# Substitutions at a nanobody interface with a phosphopantetheine-binding protein

The target was a phosphopantetheine-binding protein from Thermodesulfobacteriota.

Target sequence: MELIEELKQLMLEVGVEPAVVEQLDPSRLLAQQGVDSLDGPAFVMAVERRYGINISDADALRLKTLENFADRIGAGR

Starting nanobody, numbered sequentially along the chain: EVQLVESGGGLVQPGGSLRLSCAASGRLNDNVTMGWFRQAPGKGRELVASIYISTGRTYYPDSVEGRFTISRDNAKRMVYLQMNSLRAEDTAVYYCAAKEIIRPGSSEKYWGQGTQVTVSS

Backbone model:
């Protein structure tokens, strides 16, 4: 499974609606695609746990698209 | 069934501090993010702080510039916002909100009634 699809599964796991997740464009801002501003902390934590990385508060502010998260995961490995 | 009740708003001078409280009642699991939003006249609501209840992980947007601190007391079912170095532009109605993960693909969002914060000389 490609990393973007894994990230979409994590969005589902943190309660983001399937219709929103299904249509996520990895290059566009999550906030403009129906991901709630309160979804952020749970999603960041889910990413940390799944991939064994630490995402600092400063890093989290810059992670605004699924591609941003994918790049961060690649960099932390 | 879930209710969020804010308190602690009021009038404060620039440079002052306020502490907002949010009491949660009803059935709310620990798989929840709680946060504070504010809405100034003529503007949309914006997040100013959030906390994932089970771990205490916090998030703050750049707009608060380190002046606000969110905290939790899980035993009391309380979330707090400590607001320091207040400025006129912080004047807004402040809302407590919660987003509870029910299951994959499903969550519930709850709002409090709001509490007015006014920063004025």
């Amino acid at each position: 499974m490609e990393l973007i699809e894994e990230l979409k599964q994590l969005m589902l796991e943190v309660g983001v609606e399937p219709a929103v997740v299904e249509q996520l464009d990895p290059s566009r801002l999550l906030a403009q695609q129906g991901v709630d501003s309160l979804d952020g902390p749970a999603f960041v934590m889910a990413v940390e746990r799944r991939y064994g990385i630490n995402i600092s508060d400063a890093d989290a502010l810059r992670l605004k698209t699924l591609e941003n998260f994918a790049d961060r995961i690649g960099a932390g490995r | 069934e879930v209710q969020l009740v804010e308190s602690g708003g009021g009038l404060v001078q620039p440079g002052g501090s306020l502490r907002l409280s949010c009491a949660a009642s009803g059935r709310l699991n620990d798989n929840v993010t709680m946060g504070w939003f504010r809405q100034a006249p003529g503007k949309g609501r914006e997040l100013v702080a959030s906390i994932y209840i089970s771990t205490g992980r916090t998030y703050y947007p750049d707009s608060v510039e380190g002046r606000f601190t969110i905290s939790r007391d899980n035993a009391k079912r309380m979330v707090y916002l400590q607001m320091n170095s207040l400025r006129a532009e912080d004047t807004a109605v402040y809302y407590c909100a919660a987003k509870e993960i029910i299951r994959p693909g499903s969550s519930e969002k709850y709002w409090g009634q709001g509490t007015q914060v006014t920063v004025s000389s």

All structures and effects described here were computed rather than measured, each effect reflecting how a model rated the predicted interface.

## The CDR2 and CDR3 contacts

The first mutant carried R57T in CDR2 of the starting design, which served as the template. The binder's Arg57 had formed salt bridges with target Glu48 and Asp57 and a hydrogen bond to the backbone of Ile55. The substitution was predicted to diminish binding greatly. Thr57 kept no steady contact, probably because a short, neutral side chain could neither reach these acids nor complement their charge.

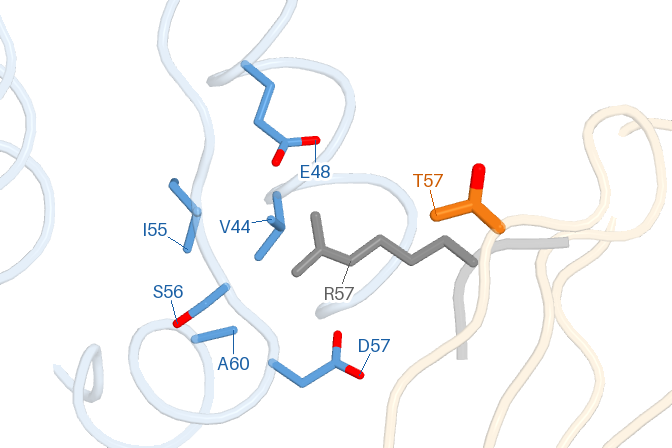
R57T near target Glu48, Ile55 and Asp57, with the old side chain gray, the new one orange and target residues blue. These views use one predicted model apiece and draw its polar contacts as dashes; the description keeps to bonds found in a majority of the models.

A97T and P104W were combined in CDR3, where Ala97 had grazed target Leu38 and Pro104 had rested against Glu13. This mutant came out behind in the prediction. Thr97 still only grazed Leu38, while Trp104 lay against both Leu12 and Glu13. The added contact did not explain the decline, and either substitution could have been responsible.

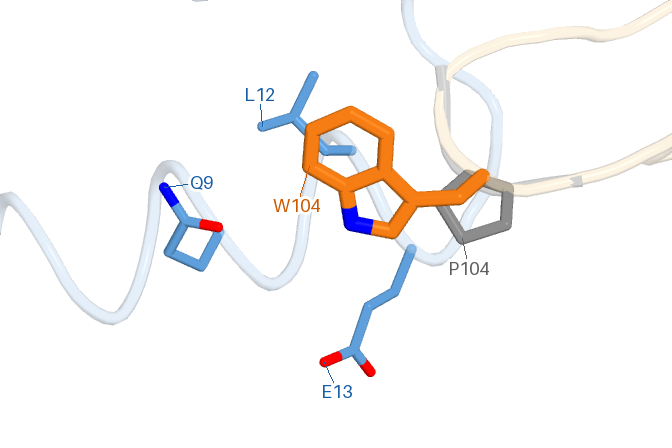
P104W beside target Gln9, Leu12 and Glu13.

Y59W in CDR2 was paired with P104R. Tyr59 had packed against target Leu61, and Pro104 against Glu13. Together they were predicted to boost binding, and this mutant became the template. Trp59 packed against Pro41 instead, while Arg104 lay along Leu12 and Glu13, hydrogen-bonded to Gln9 and formed a salt bridge with Glu13. Both changes made chemical sense, an aromatic face meeting a proline ring and a cation meeting an acid, but their contributions could not be separated.

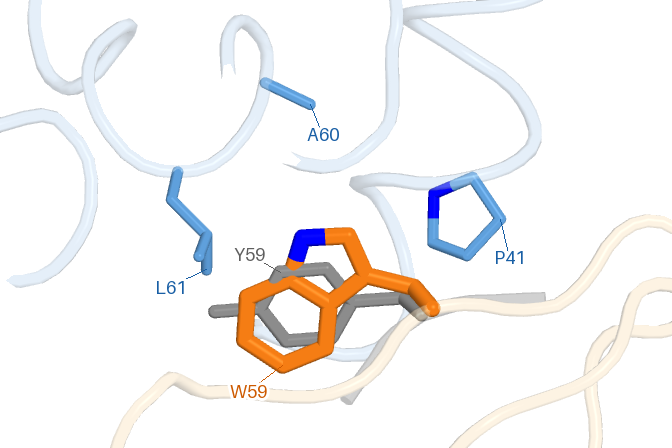
Y59W among target Pro41, Ala60 and Leu61.

K99I and R104I replaced basic side chains in CDR3. Lys99 had packed against target Asp36, Leu38 and Asp39, forming salt bridges with the aspartates, and Arg104 had engaged Gln9, Leu12 and Glu13. The mutant fell far behind in the prediction. The model could not place it reliably on the target, so no new contacts could be assigned. Removing positive charge opposite acidic residues was a plausible cause, although neither substitution was tested alone.

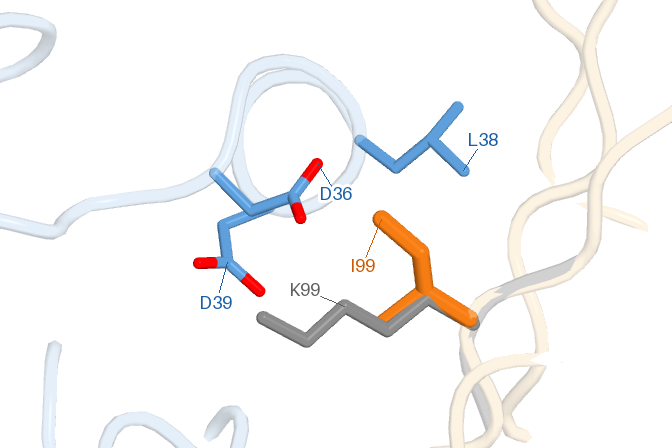
K99I near target Asp36, Leu38 and Asp39, with the mutant superimposed on the template's pose.

## CDR1 and the interface margins

D30N in CDR1 accompanied T58A in CDR2. Asp30 had made no lasting contact, and Thr58 had only brushed target Asp57. The pair came out ahead in the prediction and was carried into the template. Neither new residue gained a contact, and packing was lost between the binder's Leu47 and target Ser37, and between the binder's Thr55 and Arg57 and target Met45. The contacts therefore did not account for the gain, though removing a negative charge may have suited this acidic target.

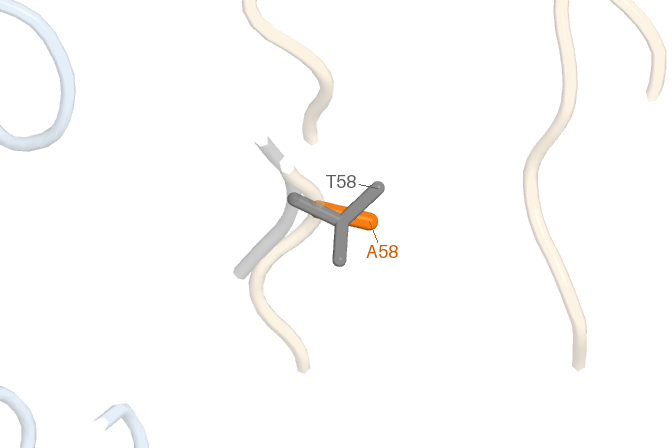
T58A, with no target residue near enough to be drawn.

N31R altered the neighboring CDR1 position, where Asn31 had lacked a steady partner. It was predicted to boost binding and joined the template. Arg31 donated a hydrogen bond to the backbone of target Glu13, and the binder's Leu47 regained its contact with Ser37. Arginine's reach probably allowed the new bond, and its charge may also have been favorable near the glutamate.

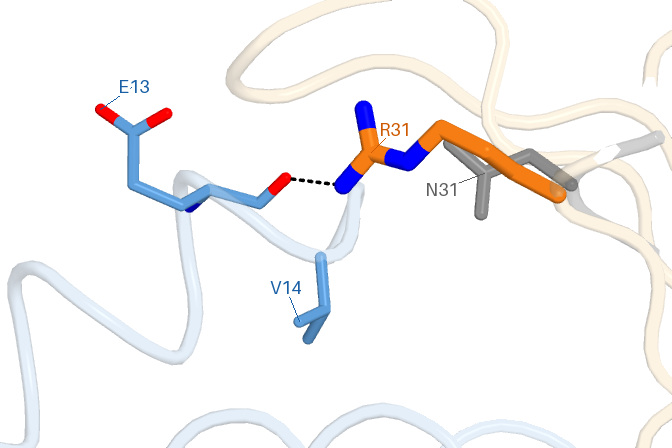
N31R beside target Glu13 and Val14.

## The target's helices and the Gly15 loop

S50W was introduced with R104Q. Ser50, in CDR2, had lightly touched target Leu38 and Pro41, while Arg104 had held Gln9, Leu12 and Glu13. Predicted binding diminished sharply. Trp50 packed against Pro41 and Leu61, but Gln104 retained only Leu12, and the binder's Leu47 and Trp59 lost Ser37 and Met45, respectively. Crowding by the tryptophan, loss of the polar bonds at 104, or both may have been to blame.

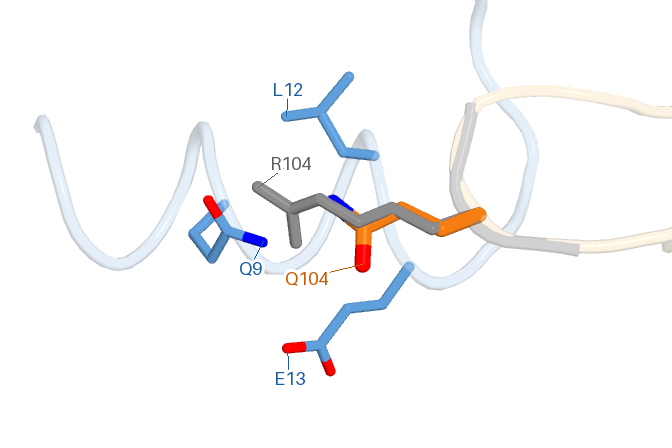
R104Q beside target Gln9, Leu12 and Glu13.

In the R104K, S106A mutant, the same arginine was replaced along with a CDR3 serine that had skimmed target Gly15. The prediction was essentially unchanged, and the template was retained. Lys104 preserved the packing on Leu12 and Glu13 and the salt bridge, but not the hydrogen bond to Gln9. Ala106 formed a backbone-to-backbone hydrogen bond with Gly15. This suggested that a long cation mattered more at 104 than the Gln9 bond, unless the new backbone bond had offset a loss.

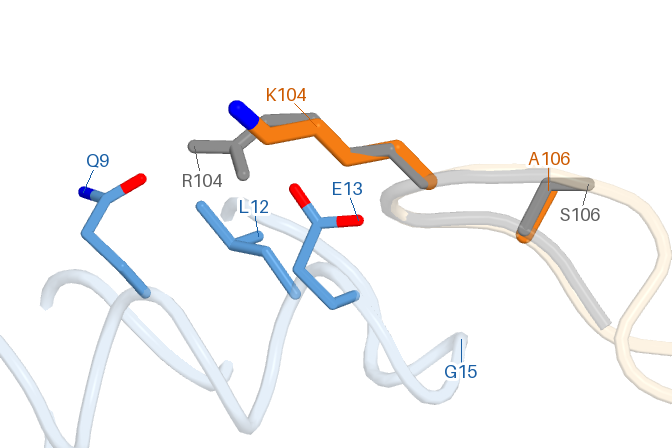
R104K and S106A near target Gln9, Leu12, Glu13 and Gly15.

R57L placed a hydrophobic residue where Arg57 had bonded to target Glu48, Asp57 and the Ile55 backbone. It came out far behind in the prediction. Leu57 packed against Pro41, and Trp59 traded Pro41 and Met45 for Leu61. The binder's Tyr52 and Lys99 gained packing on Ala42 and Asp39, respectively. As with threonine, the likely problem was the loss of charge pairing and hydrogen bonding, which the new packing apparently could not replace.

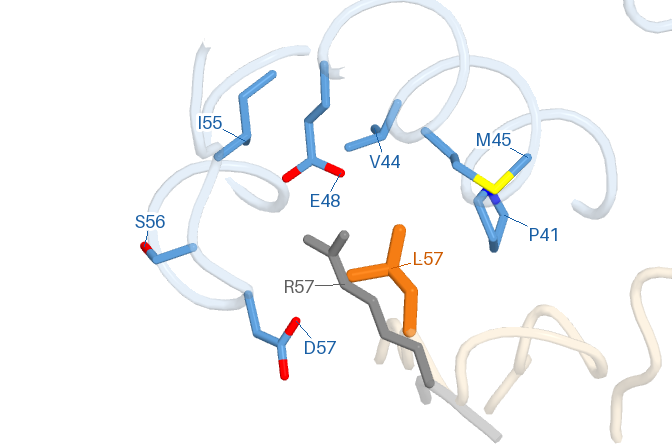
R57L among target Pro41, Glu48, Ile55 and Asp57.

R103H changed a CDR3 arginine that had been in only marginal contact with target Leu12 and Gly15. Predicted binding stayed about level, and the substitution was not kept. His103 was equally peripheral. Elsewhere, the binder's Ser106 gained a backbone hydrogen bond with Gly15, and Leu47 lost Ser37. With no acidic partner, the charge at 103 appeared to contribute little.

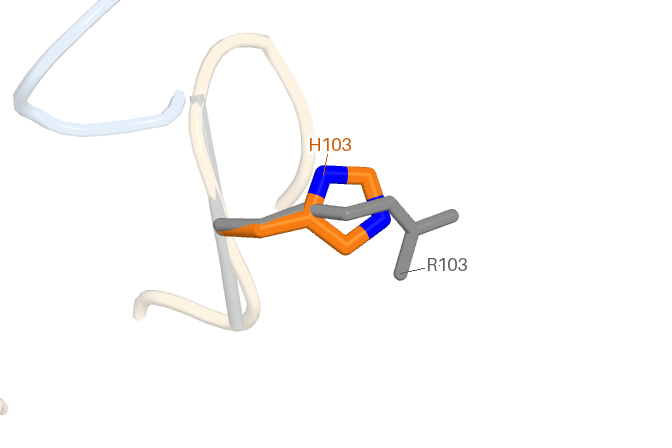
R103H, with no target residue close enough to appear.

R57G and R104Y removed both the arginine bridging target Glu48 and Asp57 and the one paired with Glu13. A large drop in binding was predicted. Gly57 had no stable contact, whereas Tyr104 kept the Gln9 hydrogen bond and the packing on Leu12 and Glu13, without the salt bridge. Trp59 lost Met45, while Tyr52 and Lys99 gained packing on Ala42 and Asp39. Since replacing Arg57 alone had already been very costly, the effect of the tyrosine remained uncertain.

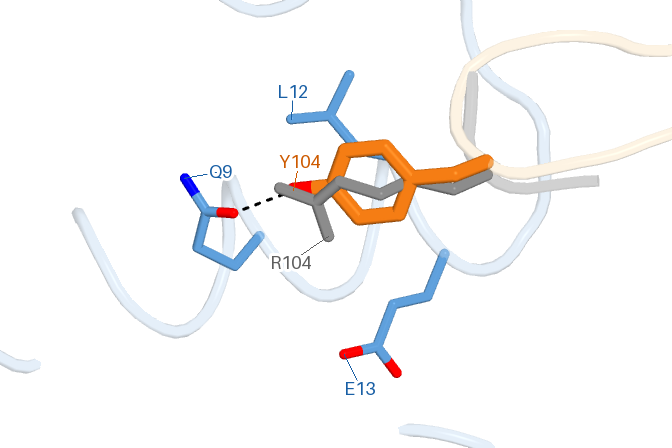
R104Y beside target Gln9, Leu12 and Glu13.

Y52V in CDR2 was tested with S106N. Tyr52 had packed against target Met45, and Ser106 had brushed Gly15. The mutant came out roughly even with the template, which stayed in place. Val52 contacted both Pro41 and Met45, while Asn106 remained at the fringe. A smaller hydrophobic side chain thus seemed sufficient for this nonpolar stretch of helix.

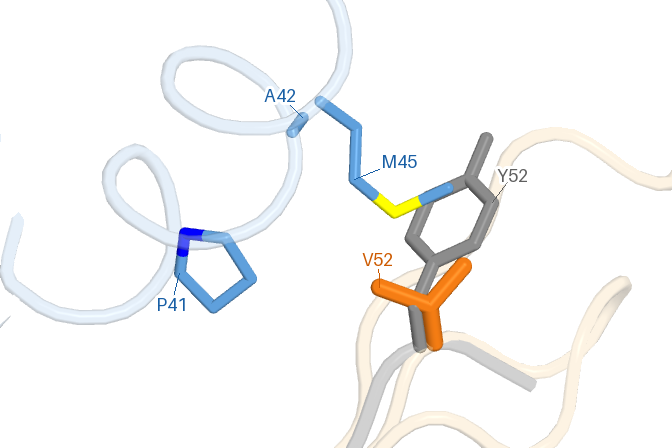
Y52V against target Pro41, Ala42 and Met45.

R103G removed the side chain from a residue that had only skirted target Leu12 and Gly15. No appreciable change in binding was predicted, and the template kept its arginine. Gly103 made the same faint contacts. Together with the histidine mutant, this suggested that the side chain here did little for the interface.

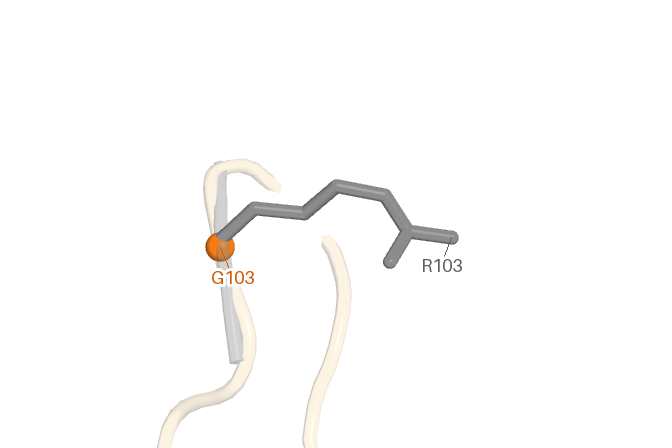
R103G, with no target residue within drawing range.

R104H and S106D altered the CDR3 residues that had bonded to target Gln9 and Glu13 and grazed Gly15, respectively. The combination was predicted to diminish binding. His104 touched only Leu12, and Asp106 still barely reached Gly15. Histidine, shorter than arginine and mostly neutral, was probably a poor partner for Glu13, although the added negative charge at 106 could also have contributed.

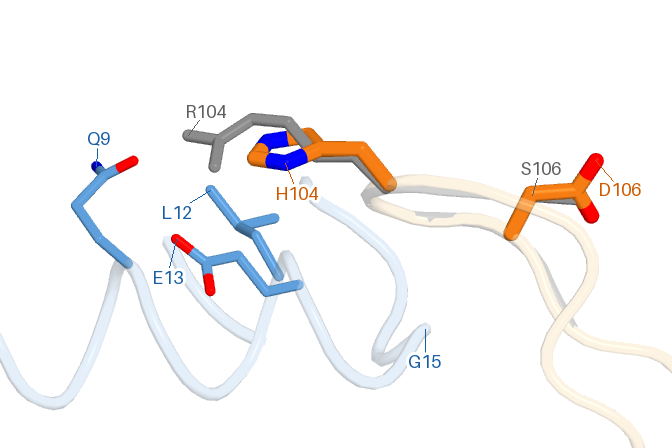
R104H and S106D near target Gln9, Leu12, Glu13 and Gly15.

## The surface around target Leu38 and Pro41

W59Y and R104P restored the starting residues at both positions. In the template, Trp59 had covered target Pro41 and Met45, and Arg104 had engaged Gln9, Leu12 and Glu13. This mutant came out behind in the prediction. Tyr59 packed against Pro41 and Ala60, and Pro104 against Glu13 alone. The binder's Tyr52, Thr55 and Lys99 gained packing on Ala42, Met45 and Asp39, respectively, apparently without making up the difference. The result supported the earlier gain from this pair of positions but again did not separate them.

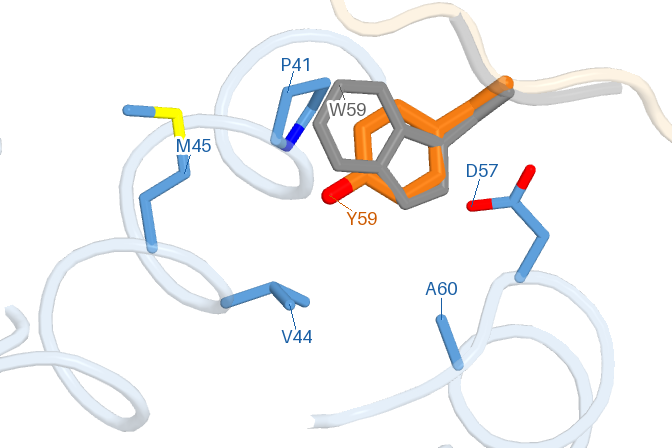
W59Y near target Pro41, Met45 and Ala60.

G35Y put an aromatic ring at the end of CDR1, where Gly35 had just touched target Leu38. The substitution was predicted to diminish binding severely. No dependable binding pose emerged. The glycine probably left room for Leu38, which also lay against the binder's Phe37 and Lys99, and a tyrosine may have obstructed that space or disturbed the nanobody's own packing.

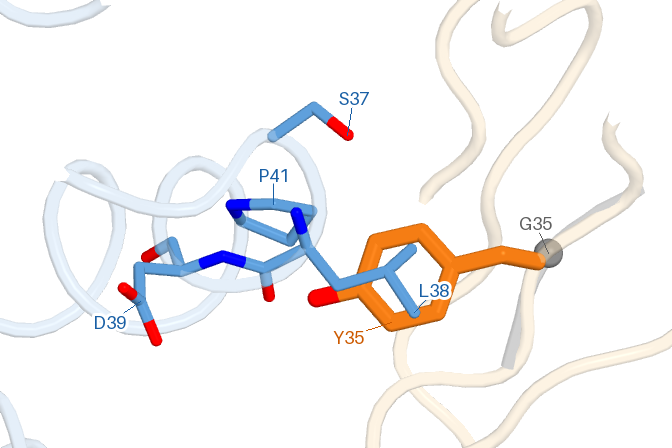
G35Y near target Ser37, Leu38, Asp39 and Pro41, with the mutant overlaid on the template's pose.

T55Y and W59F were combined in CDR2, where Thr55 had grazed target Met45 and Trp59 had packed against Pro41 and Met45. The prediction showed little difference, so neither was adopted. Tyr55 packed against Met45, Phe59 against Pro41, Val44 and Ala60, and the binder's Tyr52 gained Ala42. This surface seemed to accept more than one arrangement of aromatic rings, with Tyr55 perhaps compensating for the smaller residue at 59.

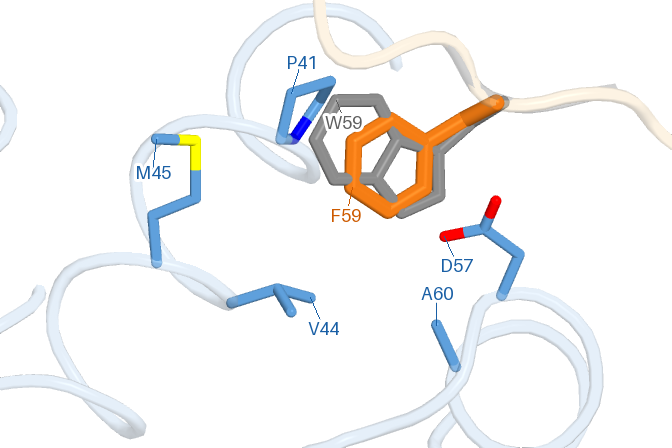
W59F near target Pro41, Val44, Met45 and Ala60.

## The resulting interface

The best design carried D30N, N31R, T58A, Y59W and P104R. It came out far ahead of the starting nanobody in the prediction, and its interface was modelled with confidence.

Final sequence: EVQLVESGGGLVQPGGSLRLSCAASGRLNNRVTMGWFRQAPGKGRELVASIYISTGRAWYPDSVEGRFTISRDNAKRMVYLQMNSLRAEDTAVYYCAAKEIIRRGSSEKYWGQGTQVTVSS

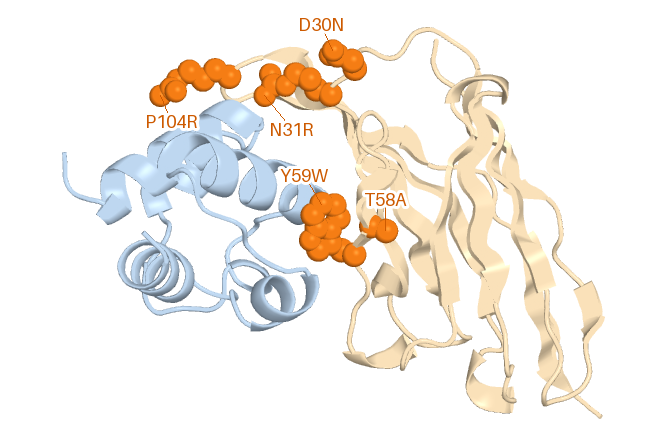
The final complex, with the target pale blue, the binder pale orange and the side chains that differ from the start as orange spheres.

The predictions favored long, positively charged binder side chains opposite the target's acids. The firmest case was Arg57, which paired with target Glu48 and Asp57 and suffered heavily from either single replacement. Arg31, bonded to the Glu13 backbone, also had the support of a single substitution. Arginine or lysine at 104, facing Glu13, and lysine at 99, facing Asp36 and Asp39, were favored on the evidence of combined substitutions. Lys109 also paired with Asp36 but was never varied.

Between these charged sites, the modelled interface relied on nonpolar packing, with an aromatic residue at binder position 59 over target Pro41 and tyrosine or valine at 52 against Met45. The untested Phe37 and Ile101 met target Leu38 and Val14, while Gly105 and Ser107 hydrogen-bonded to the backbone of Leu12 and Gly15. Position 103 was permissive, and 106 accepted small neutral residues.

The predictions argued against trading salt bridges for neutral or hydrophobic side chains and against bulk at binder position 35. Less certainly, they disfavored bulk at 50 and acidic residues near the target. Additional packing alone was no guarantee of stronger predicted binding.